Interviewer: The target is an HPt domain-containing protein from Flavobacteriales: MDRHYDLTYLNQVFHGNESMVQEIVKLFLSQGPQFGQDMNACVRQSRWSDLHPLAHKLKSSVNMLGMAGLVPLVLDIERISKFEEEPSRLPELVSSLTADMEVACKALSQDLSEAMAGRTLPSNGLRRA

The starting minibinder is: GKFEEVTEILLNAPVSEKKREIIREGLKFKDKSDEERENVFYFLNIIVVESDKEYDKVYKILN

Predicted starting complex, target first:
């Protein structure tokens, strides 16, 4: 099943408290672009080891929001940046992560806007044709 | 133990009351694996507390 996000885990943690889940999603969306910008800056400046704490921090959010497609990218960036084995792979990995995260965040942002207008926030972000 | 230490750090973080309510609710998540609980601790710290200082403290305790 292809999903941009999956809020099942988040809903379990917060017992389906819809207003809290919406606020948490809002907090994440306000920070997501900065993670991408900071990672891109590391790539542009060849600061490979600085990617490690960024990838580690992002991992908890990717897991909590069920962004399963991003998990392998985050794990690879975390591992490669920590040990600096083949850092030449990091630009492509960061580019893929930020592109995919932008798509997932856009889908989540659109669904959040509809939920705040009186519709229910869907528990998953099934891909739309 | 370490989970009790992290719980105290998060409960005492300098955040708004709205964020504090979110932290309190998330910290009720206890009857799961250590991995799932740690993920929740990091998530609350990074997204809700949003402080490098508290992140460093939590990271050291969990690792």

Designer: All structures and outcomes here are computed, with each verdict coming from a predicted interface rather than an assay.

Interviewer: The first step puts phenylalanine in place of the binder's Leu44, which touches target Phe14, and lysine in place of Tyr55, which hydrogen-bonds to target His56 and lies against Lys57.

Designer: Predicted binding is weaker. Phe44 still meets Phe14, but Lys55 finds no steady partner. Losing the tyrosine's contacts may be the cost, though neither mutation is tested alone.

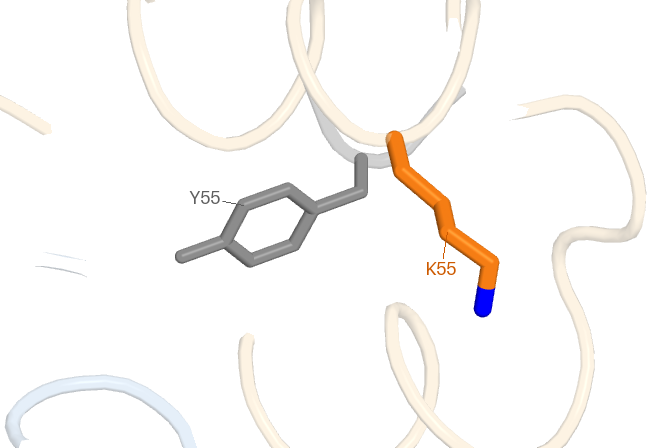
Lysine in place of Tyr55, with the old binder overlaid on the new pose; close-ups show old side chains gray, new ones orange and any nearby target residues blue. Throughout, dashed lines are the polar contacts of just the one model drawn; the description keeps to bonds found in a majority of the models.

Interviewer: What about glutamine in place of Gly26, which grazes target Val13 and Phe14, with histidine in place of Tyr42, which rests on target His56?

Designer: The calculation strongly disfavors the pair and yields no reliable pose. Glutamine may crowd a tight spot, but either mutation could be responsible.

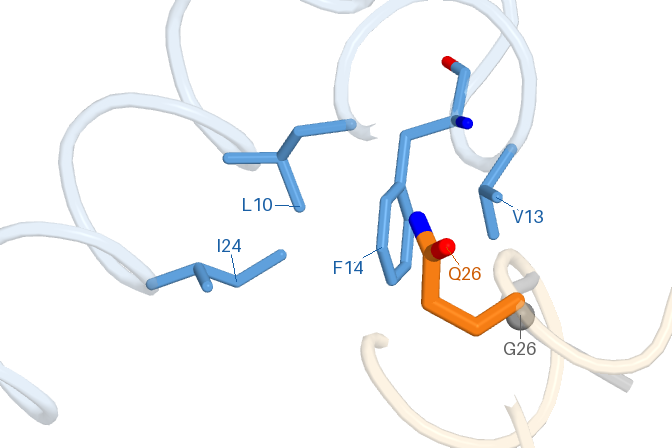
Glutamine in place of Gly26, overlaid on the parent's pose, with target Leu10, Val13, Phe14 and Ile24.

Interviewer: And leucine in place of both Glu50, a loop residue against target Gln31, and Tyr59, against target His56?

Designer: The modelled interaction gets weaker. Leu50 has no steady contact, Leu59 hardly reaches His56, and binder Tyr55 loses its hydrogen bond. Poorer cover of His56 may contribute.

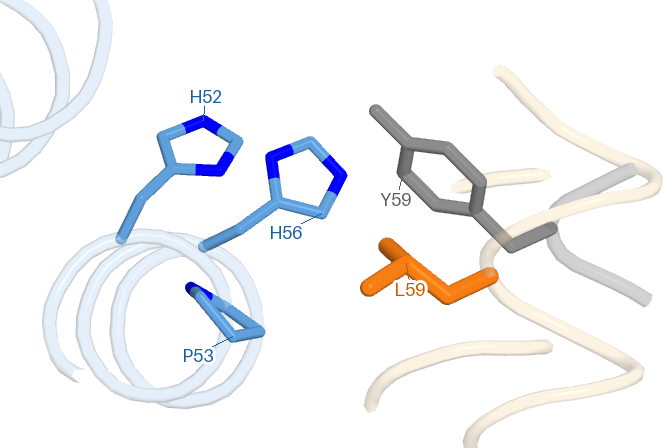
Leucine in place of Tyr59, with target His52, Pro53 and His56.

Interviewer: Next is alanine in place of Val6, outside the interface, and isoleucine in place of Val40, which meets target Val13 and Met64.

Designer: Predicted affinity holds about level, so the parent stays. Ala6 makes no steady contact, and Ile40 keeps the same hydrophobic partners, which apparently accept either side chain.

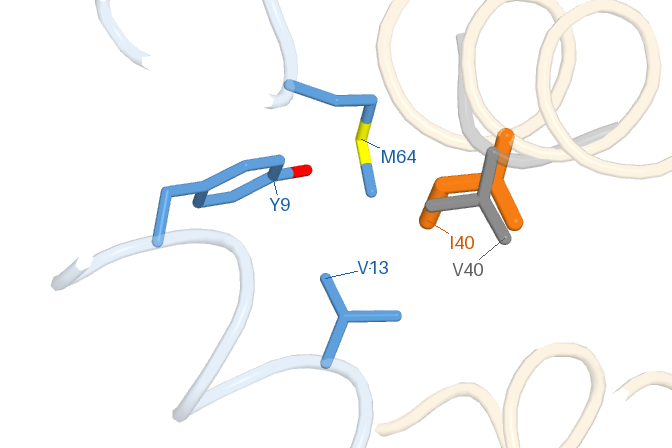
Isoleucine in place of Val40, with target Tyr9, Val13 and Met64.

Interviewer: Binder Glu25 touches target Phe14 and Met20 and hydrogen-bonds to His15. Suppose glutamine goes in its place, again with leucine in place of Glu50?

Designer: That is inferior by the score. Both positions keep their partners, so the contacts don't explain it. Both steps containing Leu50 lose ground, but neither isolates it.

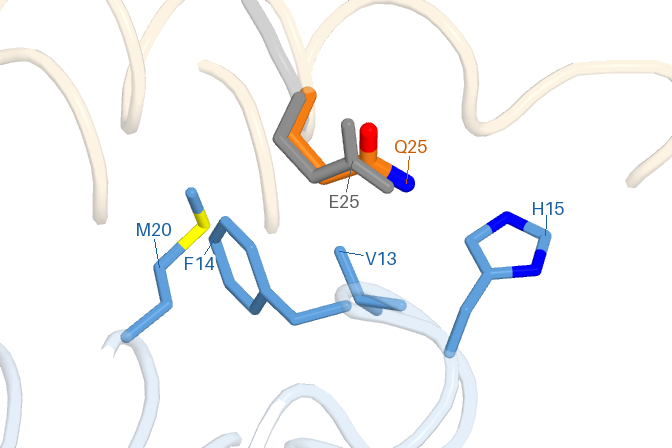
Glutamine in place of Glu25, with target Val13, Phe14, His15 and Met20.

Interviewer: How about arginine in place of Tyr59, on helix 4 against target His56?

Designer: The calculation has no real preference. Arg59 also lies on His56, its long side chain probably standing in for the ring.

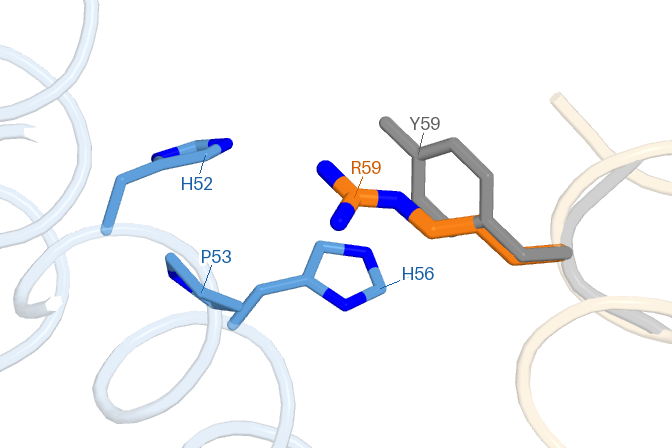
Arginine in place of Tyr59, with target His52, Pro53 and His56.

Interviewer: Phe43, on the binder's helix 3, nestles among target Leu10, Ile24, Ser60, Ser61 and Met64. What does valine do in its place?

Designer: Predicted affinity decreases. The pose shifts, with Val43 against target Tyr9, Leu10, Val13, Phe14 and Met64, while binder Ile22 leaves target Phe14 and Ile24. Valine is probably too short to fill the pocket from the original position.

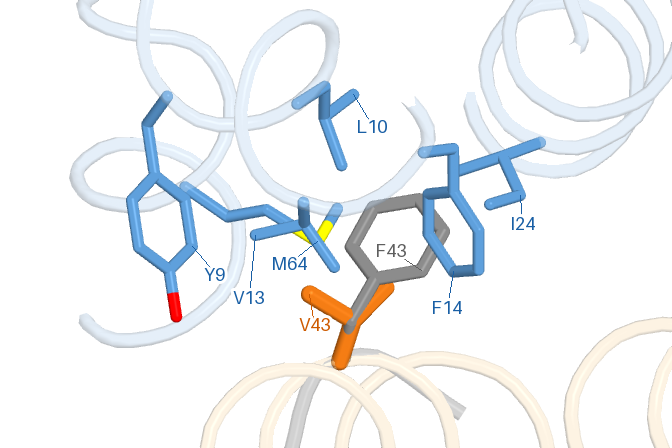
Valine in place of Phe43, the old binder overlaid on the new pose, with target Tyr9, Leu10, Val13, Phe14, Ile24 and Met64.

Interviewer: And aspartate in place of Glu25, the hydrogen-bond partner of target His15?

Designer: Predicted binding is much the same. Asp25 still touches target Phe14 and Met20 and has a backbone hydrogen bond to His15, so glutamate's extra length seems dispensable.

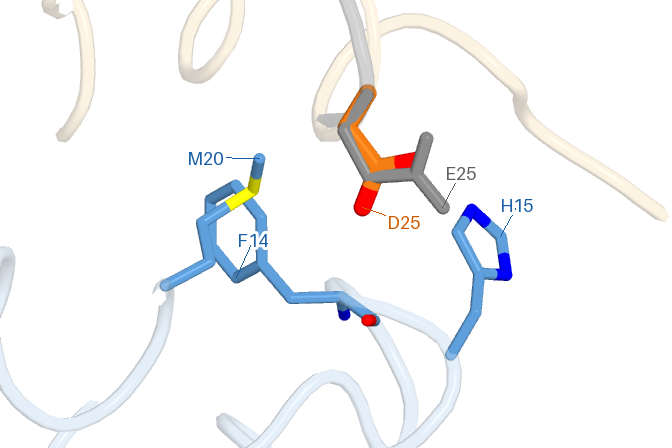
Aspartate in place of Glu25, with target Phe14, His15 and Met20.

Interviewer: What about leucine in place of Phe43, in that pocket by target Leu10 and Met64?

Designer: It roughly ties with the parent by the score. Leu43 contacts target Leu10, Phe14 and Met64, suggesting that a large enough hydrophobic side chain can serve without being aromatic.

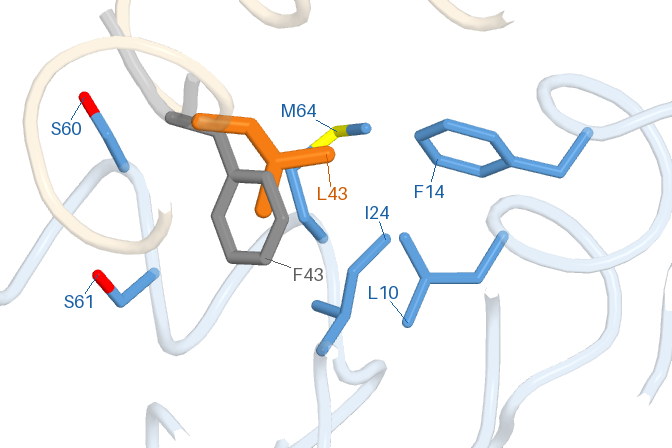
Leucine in place of Phe43, with target Leu10, Phe14, Ile24, Ser60, Ser61 and Met64.

Interviewer: Now histidine in place of the same Phe43, plus leucine in place of Ile46, which leans on target Lys57?

Designer: The modelled interaction gets much weaker. His43 hydrogen-bonds to target Tyr9 and the Ser60 backbone but leaves Leu10 and Ile24, while Leu46 spreads onto target Ser60 and Ser61. A polar ring may suit this pocket poorly, although Leu46 could share the blame.

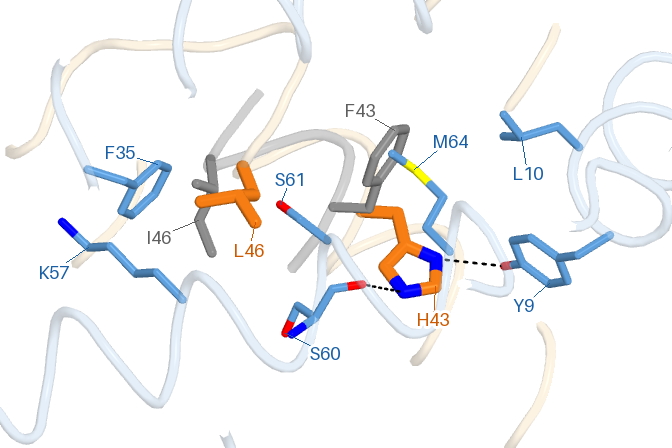
Histidine in place of Phe43 and leucine in place of Ile46, with target Tyr9, Leu10, Lys57, Ser60 and Met64.

Interviewer: And asparagine in place of Phe43, alone in that pocket?

Designer: It is disfavored by the calculation. Asn43 hydrogen-bonds to target Tyr9 and touches Ser60 and Met64, but misses Leu10 and Ile24. The new bond apparently cannot repay the lost hydrophobic contact.

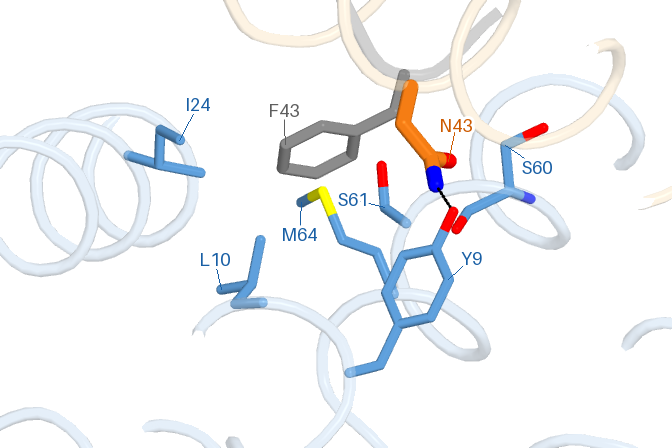
Asparagine in place of Phe43, with target Tyr9, Leu10, Ile24, Ser60, Ser61 and Met64.

Interviewer: What happens with valine in place of Ile46, against target Lys57?

Designer: Predicted affinity increases, and this becomes the parent. Val46 still rests on Lys57, so the contacts offer no explanation. Perhaps the smaller side chain fits more easily.

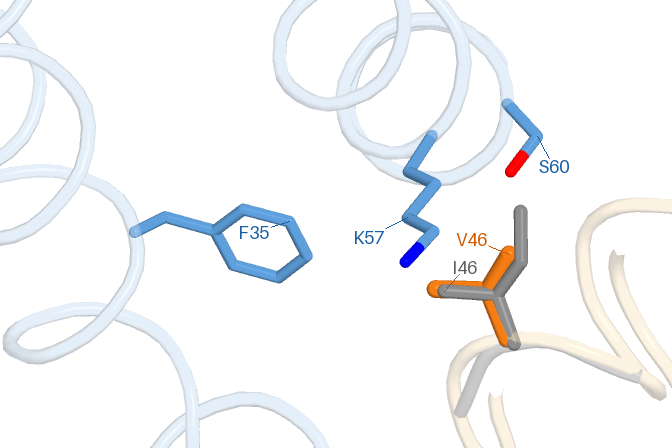
Valine in place of Ile46, with target Phe35, Lys57 and Ser60.

Interviewer: This step puts threonine in place of Lys18, which forms a salt bridge with target Glu23, and tyrosine in place of Glu54, which has no steady target contact.

Designer: The pair is superior by the score, and both carry forward. Thr18 only brushes Glu23, and Tyr54 has no lasting partner. The salt bridge seems expendable, but the contacts don't reveal which mutation helps or why.

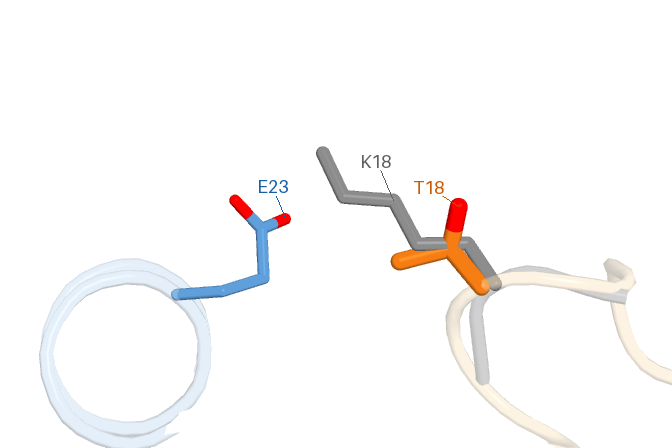
Threonine in place of Lys18, with target Glu23.

Interviewer: How about methionine in place of Glu21, on helix 2, which just reaches target Met20?

Designer: The modelled interaction is essentially unchanged. Met21 also only skims Met20, probably too peripheral for its hydrophobicity to matter.

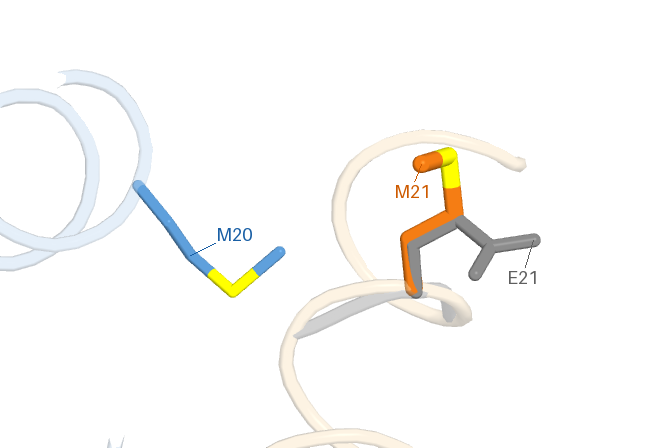
Methionine in place of Glu21, with target Met20.

Interviewer: Isoleucine in place of Val40 returns, at target Val13 and Met64, now with alanine in place of Asn45, which lacks a steady target contact.

Designer: Predicted binding is stronger, and both join the parent. Ile40 keeps those partners and Ala45 gains none. Elsewhere, binder Glu36 hydrogen-bonds to target Tyr9, Asn39 reaches target Asn63, and Val46 meets target Phe35, though Phe43 leaves target Leu10. Alanine may stabilize helix 3. Ile40 was earlier part of a neutral pair, but on another parent, so the credit stays unassigned.

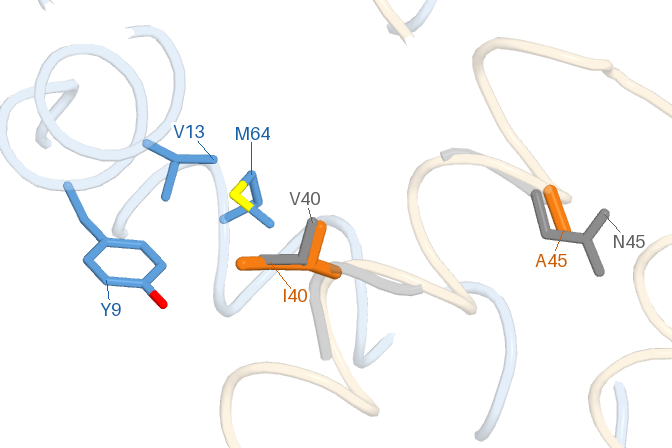
Isoleucine in place of Val40 and alanine in place of Asn45, with target Tyr9, Val13 and Met64.

Interviewer: And glycine in place of Glu50, in the loop touching target Gln31?

Designer: It makes little difference to the score. Gly50 scarcely reaches Gln31, which suggests that the glutamate's contact is not essential.

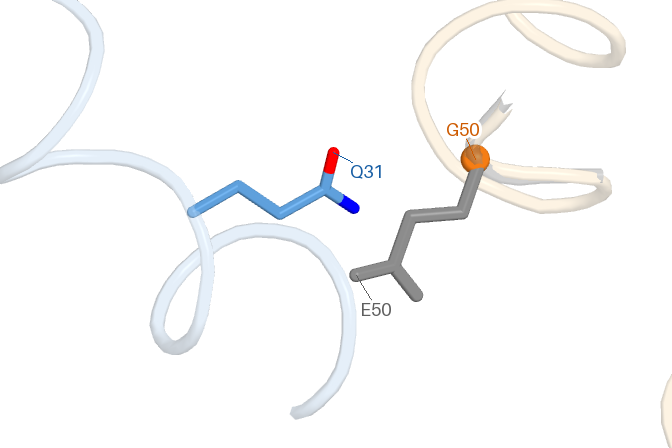
Glycine in place of Glu50, with target Gln31.

Interviewer: What about lysine in place of Glu21, at the fringe of target Met20?

Designer: Predicted affinity stays about the same. Lys21 makes an equally faint contact. With acidic, hydrophobic and basic residues tolerated, this position probably contributes little.

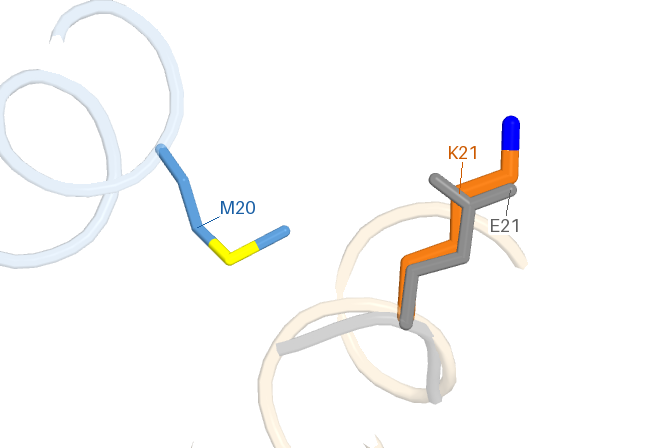
Lysine in place of Glu21, with target Met20.

Interviewer: Next comes aspartate in place of Asn39, which hydrogen-bonds to target Asn63 and the Ser60 backbone, and methionine in place of Tyr55, which hydrogen-bonds to target His56.

Designer: The calculation disfavors them. Asp39 only grazes its partners, while Met55 touches target His56 and Lys57 without the hydrogen bond. Neither new side chain normally donates a hydrogen bond, a plausible cause, though their effects aren't separated.

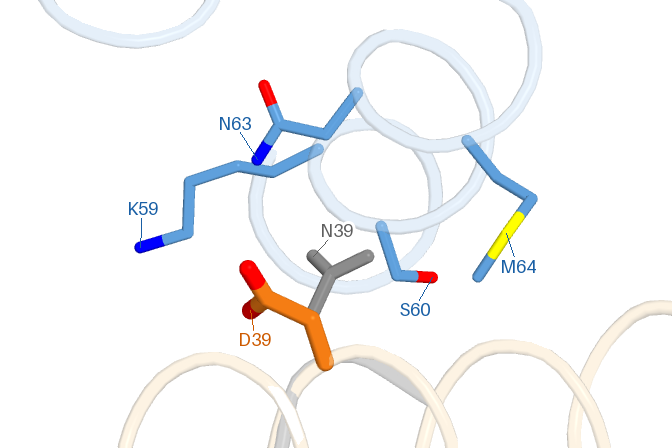
Aspartate in place of Asn39, with target Lys59, Ser60, Asn63 and Met64.

Interviewer: And tyrosine in place of Glu25, against target Phe14, His15 and Met20?

Designer: Predicted binding is comparable, so the parent stays. Tyr25 keeps those neighbours, has a backbone hydrogen bond to His15, and adds target Asn17. There seems to be room for a ring, but no reward.

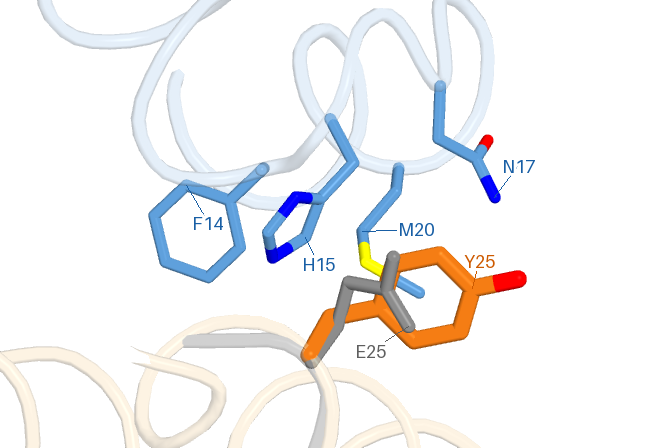
Tyrosine in place of Glu25, with target Phe14, His15, Asn17 and Met20.

Interviewer: Which design comes out best overall?

Designer: The one with threonine in place of Lys18, isoleucine in place of Val40, alanine in place of Asn45, valine in place of Ile46 and tyrosine in place of Glu54. Its interface is confidently modelled, and its predicted binding is far stronger than the starting design's. Its sequence is: GKFEEVTEILLNAPVSETKREIIREGLKFKDKSDEERENIFYFLAVIVVESDKYYDKVYKILN

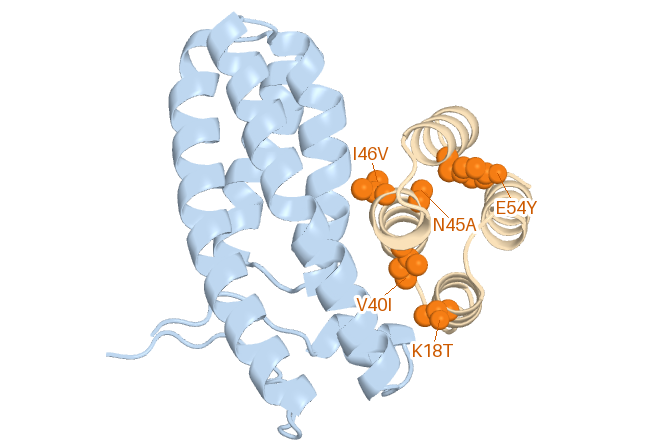
The final complex, with the target pale blue, the binder pale orange and side chains that differ from the start as orange spheres.

Interviewer: So what does this target want from a binder?

Designer: The predictions favor a hydrophobic face on the binder's helix 3. Position 43 needs a large nonpolar side chain, phenylalanine or leucine, near target Met64. Valine is preferred to isoleucine at 46, beside target Phe35 and Lys57, and either fits at 40. Binder Ile22 and Ile47 extend the hydrophobic contact to target Phe14, Ile24, Leu27 and Phe28, though neither is varied.

Around that core, the favored design keeps hydrogen-bond donors at Asn39, facing target Ser60 and Asn63, and at Tyr55, facing target His56. Binder Tyr42 and Tyr59 also flank that histidine, with arginine acceptable at 59, and Asp52 forms a salt bridge with target Lys57. Binder position 21 is permissive, and 25 accepts glutamate, aspartate or tyrosine.

The predictions argue most directly against a small or polar residue at 43. With less certainty, because the mutations come in pairs, they also discourage leucine at 50, removing the donors at 39 and 55, and enlarging Gly26 while replacing Tyr42.